# Side-chain edits in a minibinder against a Cytophagales VOC domain protein

The target was a VOC domain-containing protein from Cytophagales, possibly a single domain of a longer chain.

Target sequence: MDHSILNICLLVKDYNEAIDFYVQKLNFQLKEDTPISECKRWVTVTPGNKSECSIVLNKVDLDLEHLVGKQAGGKVLFIVQTSDVEQDYQLFLSKGVVIDQKPLNLPHGKVMIIRDLYGNKIDYIEK

The site combined helical residues such as E17, F21 and K25, loop residues including K70, G96 to D100, L117 and Y118, and strand residues such as R115. A 94-residue minibinder faced it with helices 3 and 4.

Starting binder: MEEYLKIMEEILKNAPKASSKEEKEFKKTAKKLIKALKKAIKGDDKAYKEFEKLFFELMKMRYKLPKELFARYQDFVEALFDAFDALVEQRAAQ

Structure prediction before any mutation:
Amino acid sequence: MDHSILNICLLVKDYNEAIDFYVQKLNFQLKEDTPISECKRWVTVTPGNKSECSIVLNKVDLDLEHLVGKQAGGKVLFIVQTSDVEQDYQLFLSKGVVIDQKPLNLPHGKVMIIRDLYGNKIDYIEK
Amino acid sequence: MEEYLKIMEEILKNAPKASSKEEKEFKKTAKKLIKALKKAIKGDDKAYKEFEKLFFELMKMRYKLPKELFARYQDFVEALFDAFDALVEQRAAQ
């Protein structure tokens, strides 16, 4: 039996605000955006064409909005592999993205940590 | 927590006079946010909800600022995220 992770869910407050941030500030690609019902959309974004896993933007109702930005308990939510973390760093600075940790050489690669629009931590690693 | 709050206050106090409508609104919202944060640290649940609302409002305003102003408030928003994390952790421990 073949298994793979198709999607990981990101809790968001608003589809369009999250799309704008991930696409316009982080240079992700909008993969899918189709209606499911009057209130729900199927929205997926990906860091690049070669990523087999994409992120589903899952809009929560008002009673669950307090969970937005808190999915990982203050830890890194997901990791993006990049070919040039210094280039990403300069782009993100120019876009006003909050840098939690500037690029740093570690034994397993050069690492940067950013915050998304909700405060989720995203790790960027160049091996 | 008090360290992050002091950083945020000092940055607003020392910031140059706002030159645009966007920067003026950002600073106004940031001041309201600090007031709510101070009460939320003391356990005021209404203030905590107000702080969360203002946090998301302020981040939307951040991304609408002219590009040349991003550096001016970079340390403020970094401290803000750290303060929010610390506040959430504080409330979870109670």

All structures and binding changes here were computed, not measured. Each variant was compared with the parent sequence, meaning the best design up to that point.

## The contact faces of helices 3 and 4

E78→M with F84→Y, both in binder helix 4, gave a likely better binder than the starting sequence. E78 had only grazed the target's V98 and I99, whereas methionine settled against V98, plausibly a better match for that nonpolar side chain. Y84 kept the contact F84 had made with the target's K70. In helix 3, F55, F56 and M59 picked up the target's Y118, V68 and L117 respectively, while K60 lost its salt bridge to E17 and helix 4's F70 left S94. Neither edit was tested alone, and both were carried forward.

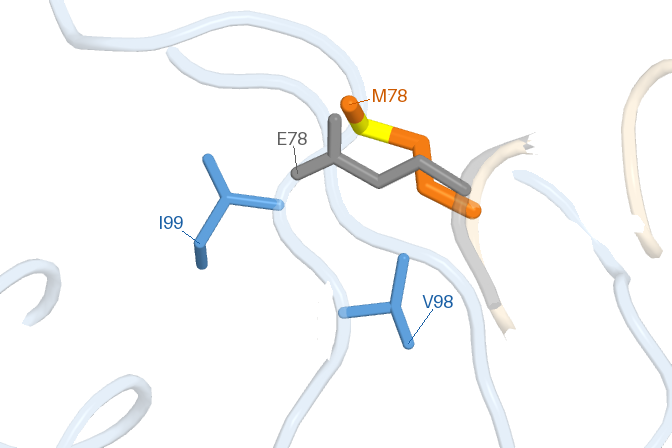
E78→M beside target V98 and I99, with the old side chain in gray, the new one in orange and target residues in blue. Only one of the repeated predictions is pictured each time, with dashes for its possible hydrogen bonds; the text goes by what most predictions agree on, which may be fewer bonds.

Computationally, the binder carrying F56→R and Y63→R bound far less favorably than the parent sequence. In helix 3, F56 had rested against the target's K13, V68 and Y118, and Y63 against F21, K25 and L117. The variant could not be placed reliably on the target. Arginine probably suited these patches poorly, since each combines nonpolar surface with a positively charged lysine.

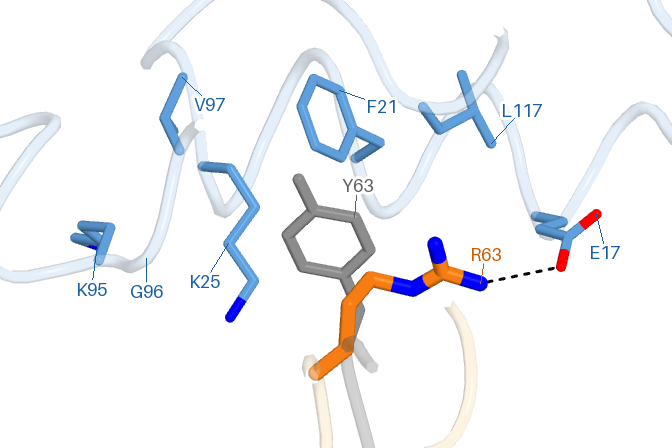
Y63→R with target residues including F21, K25 and L117.

R62→H in helix 3 yielded a binder predicted to grip the target about as firmly as the parent sequence. Histidine preserved arginine's hydrogen bond to the backbone of the target's G96, suggesting that arginine's length and charge were unnecessary. Binder K60 regained its salt bridge to E17, while M59 lost touch with L117. The edit was not kept.

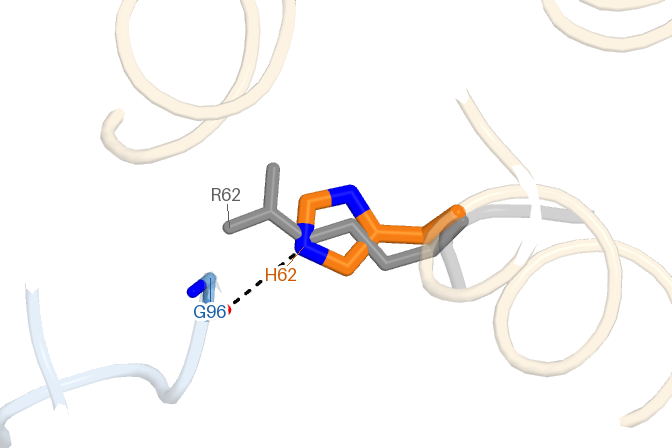
R62→H next to target G96.

F56→L with Y63→H made for a likely far poorer binder than the parent sequence. No dependable binding arrangement emerged to replace the rings' contacts around the target's Y118 and F21. These substitutions were milder than arginine, so at least one position may need a large aromatic side chain.

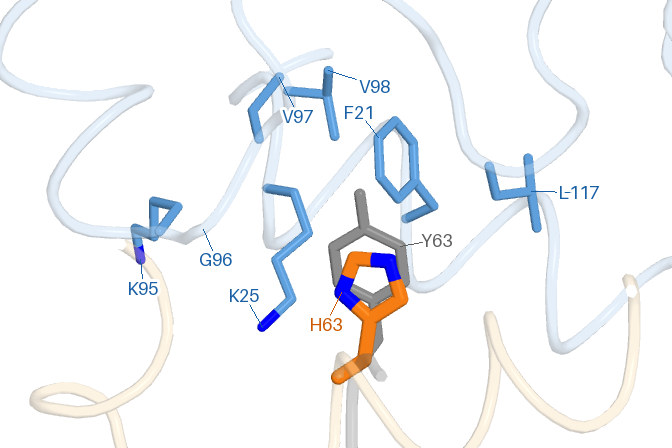
Y63→H with target residues including F21, K25, G96 and L117.

## Around target E17, V98 and F21

In the model, the binder carrying E52→Q and K60→Y in helix 3 bound far more favorably than the parent sequence. Position 52 only brushed the target's H66 before and after. K60 had scarcely reached the target's E17, while tyrosine lay against it, perhaps offering a broader, steadier surface than flexible lysine. In helix 4, Q74 gained contact with the target's V98, and F81 with Y118. The individual contributions were unresolved, and both edits entered the parent sequence.

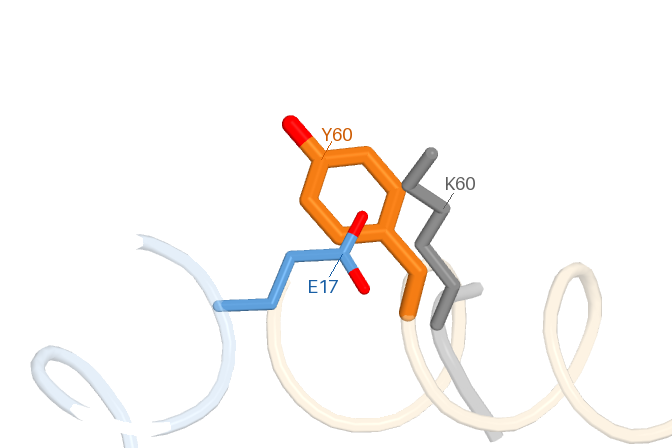
K60→Y beside target E17.

V77→Y in helix 4 produced a binder expected to hold the target far less firmly than the parent sequence. Tyrosine still touched the target's V98, as valine had, but binder Q74 and M78 both lost that residue, and Q74 lost a hydrogen bond to the V97 backbone. R62 and Y63 gained contact with the target's G96. The bulky ring probably crowded its neighbors away from V98.

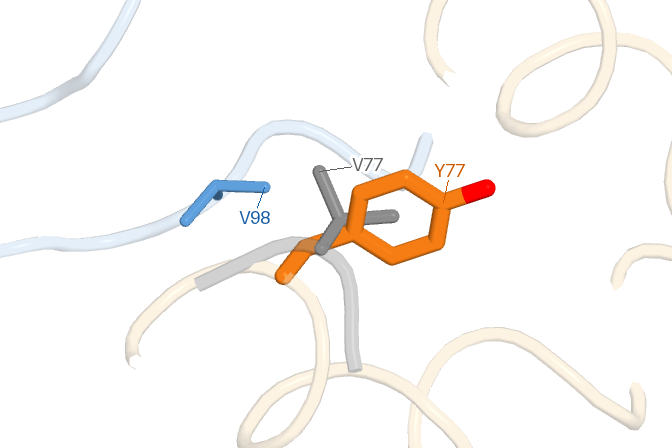
V77→Y beside target V98.

Y63→T alone gave a likely poorer binder than the parent sequence. Tyrosine had spanned the target's F21, K25 and L117, but threonine only skimmed the first two. The short side chain apparently could not fill this space, consistent with the earlier paired edits that removed Y63.

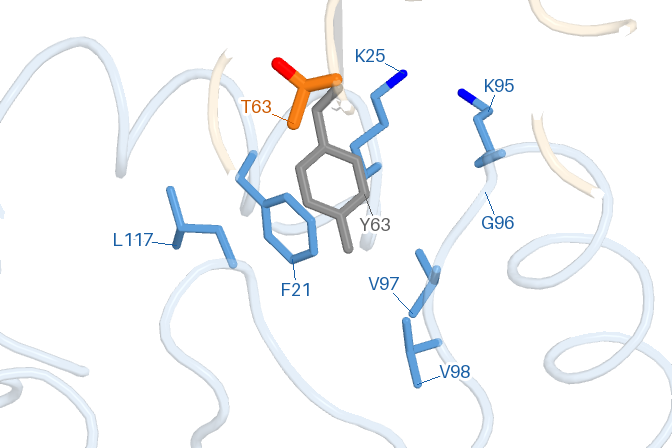
Y63→T with target residues including F21, K25 and L117.

## Helix 4 against target R115 and K70

By prediction, the binder carrying D82→E bound comparably to the parent sequence. Both acids formed a salt bridge with the target's R115 while sitting near the like-charged D100, so the longer side chain seemingly left that balance intact. Binder M78 added a contact with D100. The parent sequence kept D82.

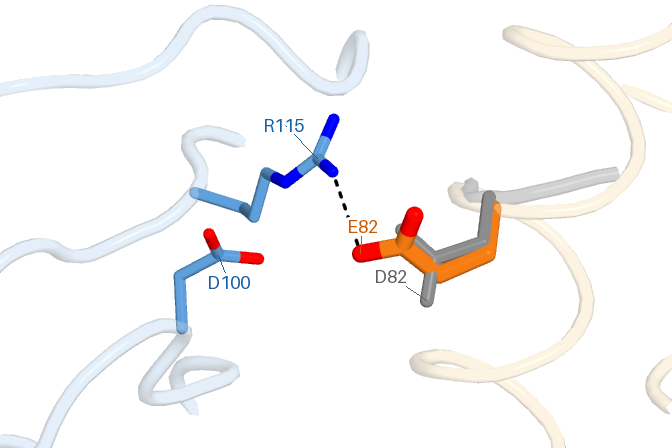
D82→E with target D100 and R115.

Y84→W with D85→A yielded a binder predicted to grip far less firmly than the parent sequence. Y84 had leaned on the target's K70, and D85 had formed salt bridges with K70 and R115. The variant's position on the target was too uncertain to read new contacts. Alanine cannot pair with those charges, which is a plausible cause, although the larger ring may also have contributed.

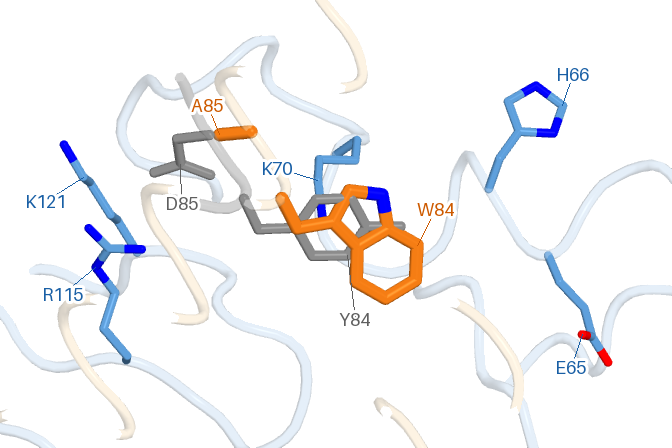
Y84→W and D85→A with target residues including K70, R115 and K121.

V88→Q, farther along helix 4, made a likely poorer binder than the parent sequence. Glutamine retained valine's contact with the target's K70, but binder F81 lost Y118. A compact nonpolar group may suit the hydrocarbon stem of lysine better, though the contacts did not clearly explain the drop.

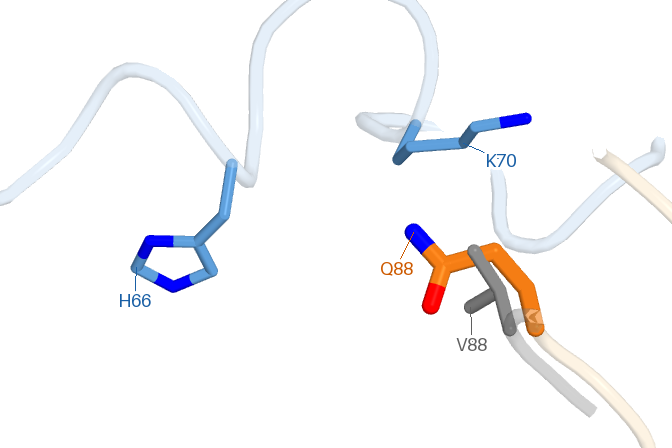
V88→Q with target H66 and K70.

## The target's G96 and K70 loops

Computationally, the binder carrying R62→F bound more favorably than the parent sequence. Phenylalanine gave up the hydrogen bond to the target's G96 backbone and made only glancing contact there. Neighboring Y63, however, now nestled against G96 and hydrogen-bonded to its backbone, while Q74 lost contact with V98. The benefit may have been indirect, through the seating of Y63, but the contacts did not settle this. F62 was carried forward.

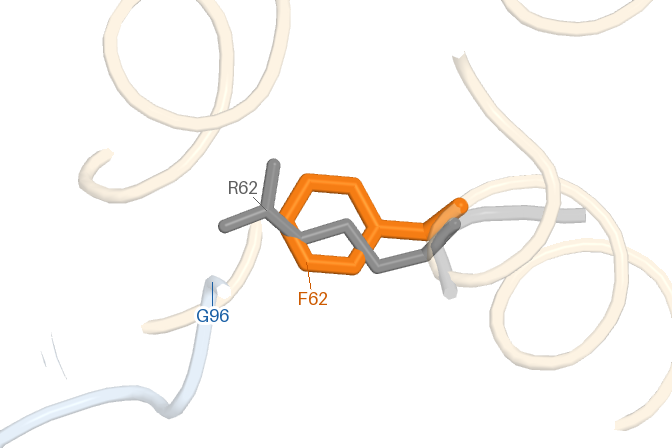
R62→F next to target G96.

F70→L with D85→Y, both in helix 4, gave a binder expected to hold on far less firmly than the parent sequence. F70 had covered the target's K95 and G96, whereas leucine reached only G96. Y85 traded the salt bridges with K70 and R115 for contacts with the target's K70, G73 and G74, including a hydrogen bond to the G73 backbone. Binder Q74 gained V98 and V88 gained H66, but M59 lost L117, and Y63 lost both its packing and its hydrogen bond at G96.

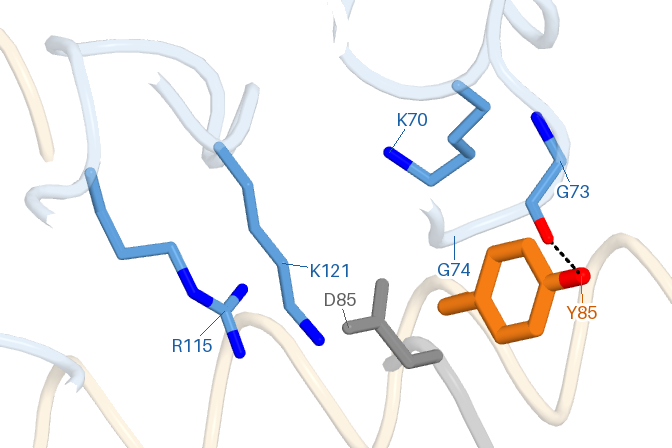
D85→Y with target residues including K70, G73, G74 and R115.

D85→Y on its own was likewise a likely far poorer binder than the parent sequence. Tyrosine made the same new contacts, and the same losses appeared at binder M59 and Y63. This edit was therefore sufficient for a large predicted drop, leaving the effect of F70→L unknown. Together with the alanine variant, it suggested that negative charge between the target's K70 and R115 mattered more than added surface.

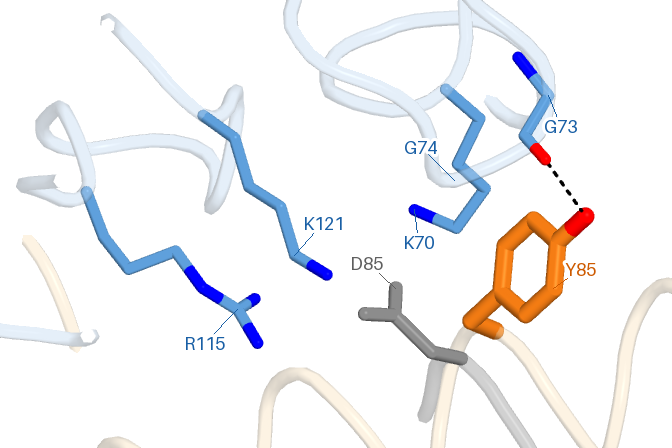
D85→Y with target K70, G73, G74, R115 and K121.

In the model, the binder carrying F70→E and Y84→W bound far less favorably than the parent sequence. Glutamate abandoned the target's K95 and G96 for a salt bridge with K25, and binder Y63 again lost its hold on G96. W84 still contacted the target's K70. The new charge pair may have been a poor exchange for aromatic packing, but tryptophan could not be excluded as the cause.

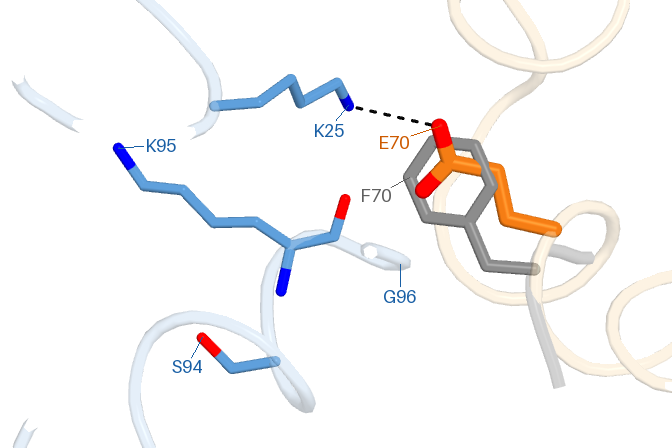
F70→E with target K25, S94, K95 and G96.

## The patch around target L117 and Y118

F81→W in helix 4 yielded a binder predicted to grip far less firmly than the parent sequence. F81 had fitted among the target's V98, R115, L117, Y118 and G119, and tryptophan kept all but L117. Binder F55 lost Y118, M59 lost L117, and Y63 lost its hydrogen bond to G96, while F62 gained V98 and Y63 formed a backbone hydrogen bond with K25. The larger ring probably shifted helix 3 out of its preferred fit.

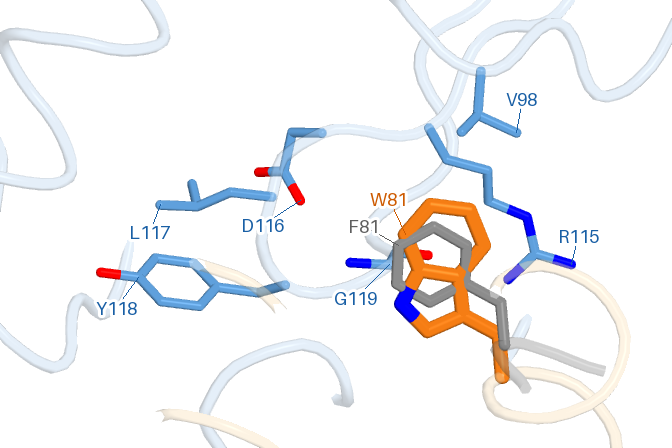
F81→W with target residues including V98, R115, L117, Y118 and G119.

F55→L with F62→A in helix 3 gave a likely far poorer binder than the parent sequence. F55 had lain against the target's Y118, while F62 had been marginal to the interface at G96. The model found no convincing placement for this variant. Lost ring-to-ring contact at 55 or lost supporting bulk at 62 could each have been responsible.

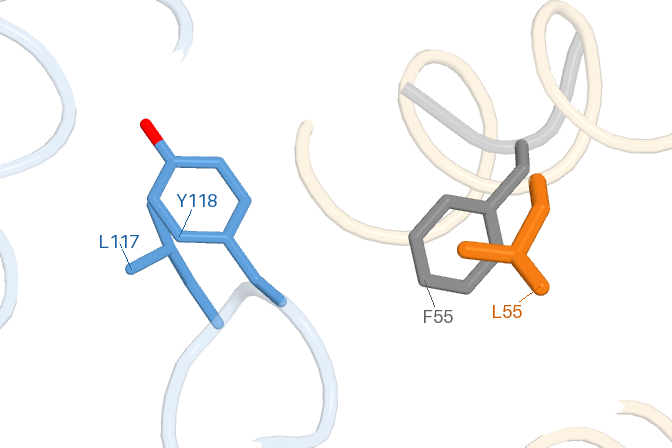
F55→L with target L117 and Y118.

Computationally, the binder carrying F56→L and M59→Y bound far less favorably than the parent sequence. F56 had covered the target's K13, V68 and Y118, and M59 had met L117, but the variant had no trustworthy bound structure. Leucine may have underfilled one space, or rigid tyrosine overfilled the other. Every variant lacking F56 fared poorly, although each also carried another edit.

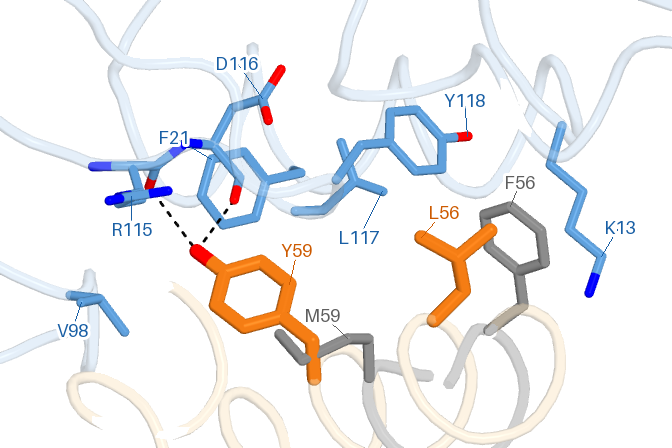
F56→L and M59→Y with target residues including K13, L117 and Y118.

## What the target wants from a binder

The best design overall carried E52→Q, K60→Y, R62→F, E78→M and F84→Y. It was predicted to bind far better than the starting binder, with a confidently modelled interface.

Final binder: MEEYLKIMEEILKNAPKASSKEEKEFKKTAKKLIKALKKAIKGDDKAYKEFQKLFFELMYMFYKLPKELFARYQDFVMALFDAYDALVEQRAAQ

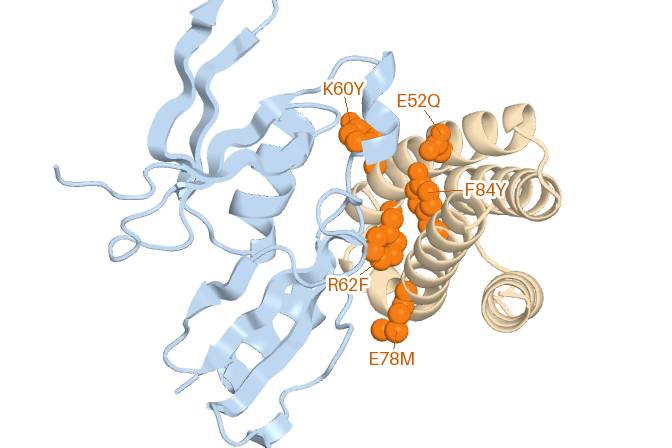
The whole final complex, with the target in pale blue, the binder in pale orange and side chains that differ from the start as orange spheres.

The predictions favored a largely aromatic face on binder helix 3, with Y63 spanning the target's F21, K25, G96 and L117. They also supported F55 and F56 around Y118, M59 at L117 and Y60 at E17, although those positions were changed only in pairs. Phenylalanine was preferred at 62 despite little direct contact.

On binder helix 4, the predictions favored closely fitted nonpolar side chains: small V77 beside V98, F81 in the patch around L117 and Y118, and V88 against K70. F70, M78 and Y84 accompanied these, again on paired evidence. Acids suited the target's basic residues, with D85 bridging K70 and R115, and either aspartate or glutamate at 82.

The predictions argued against enlarging 77 or 81, shrinking Y63, putting polar glutamine at 88 and removing the charge at 85. A new hydrogen bond or salt bridge did not rescue variants that also lost the existing fit around G96.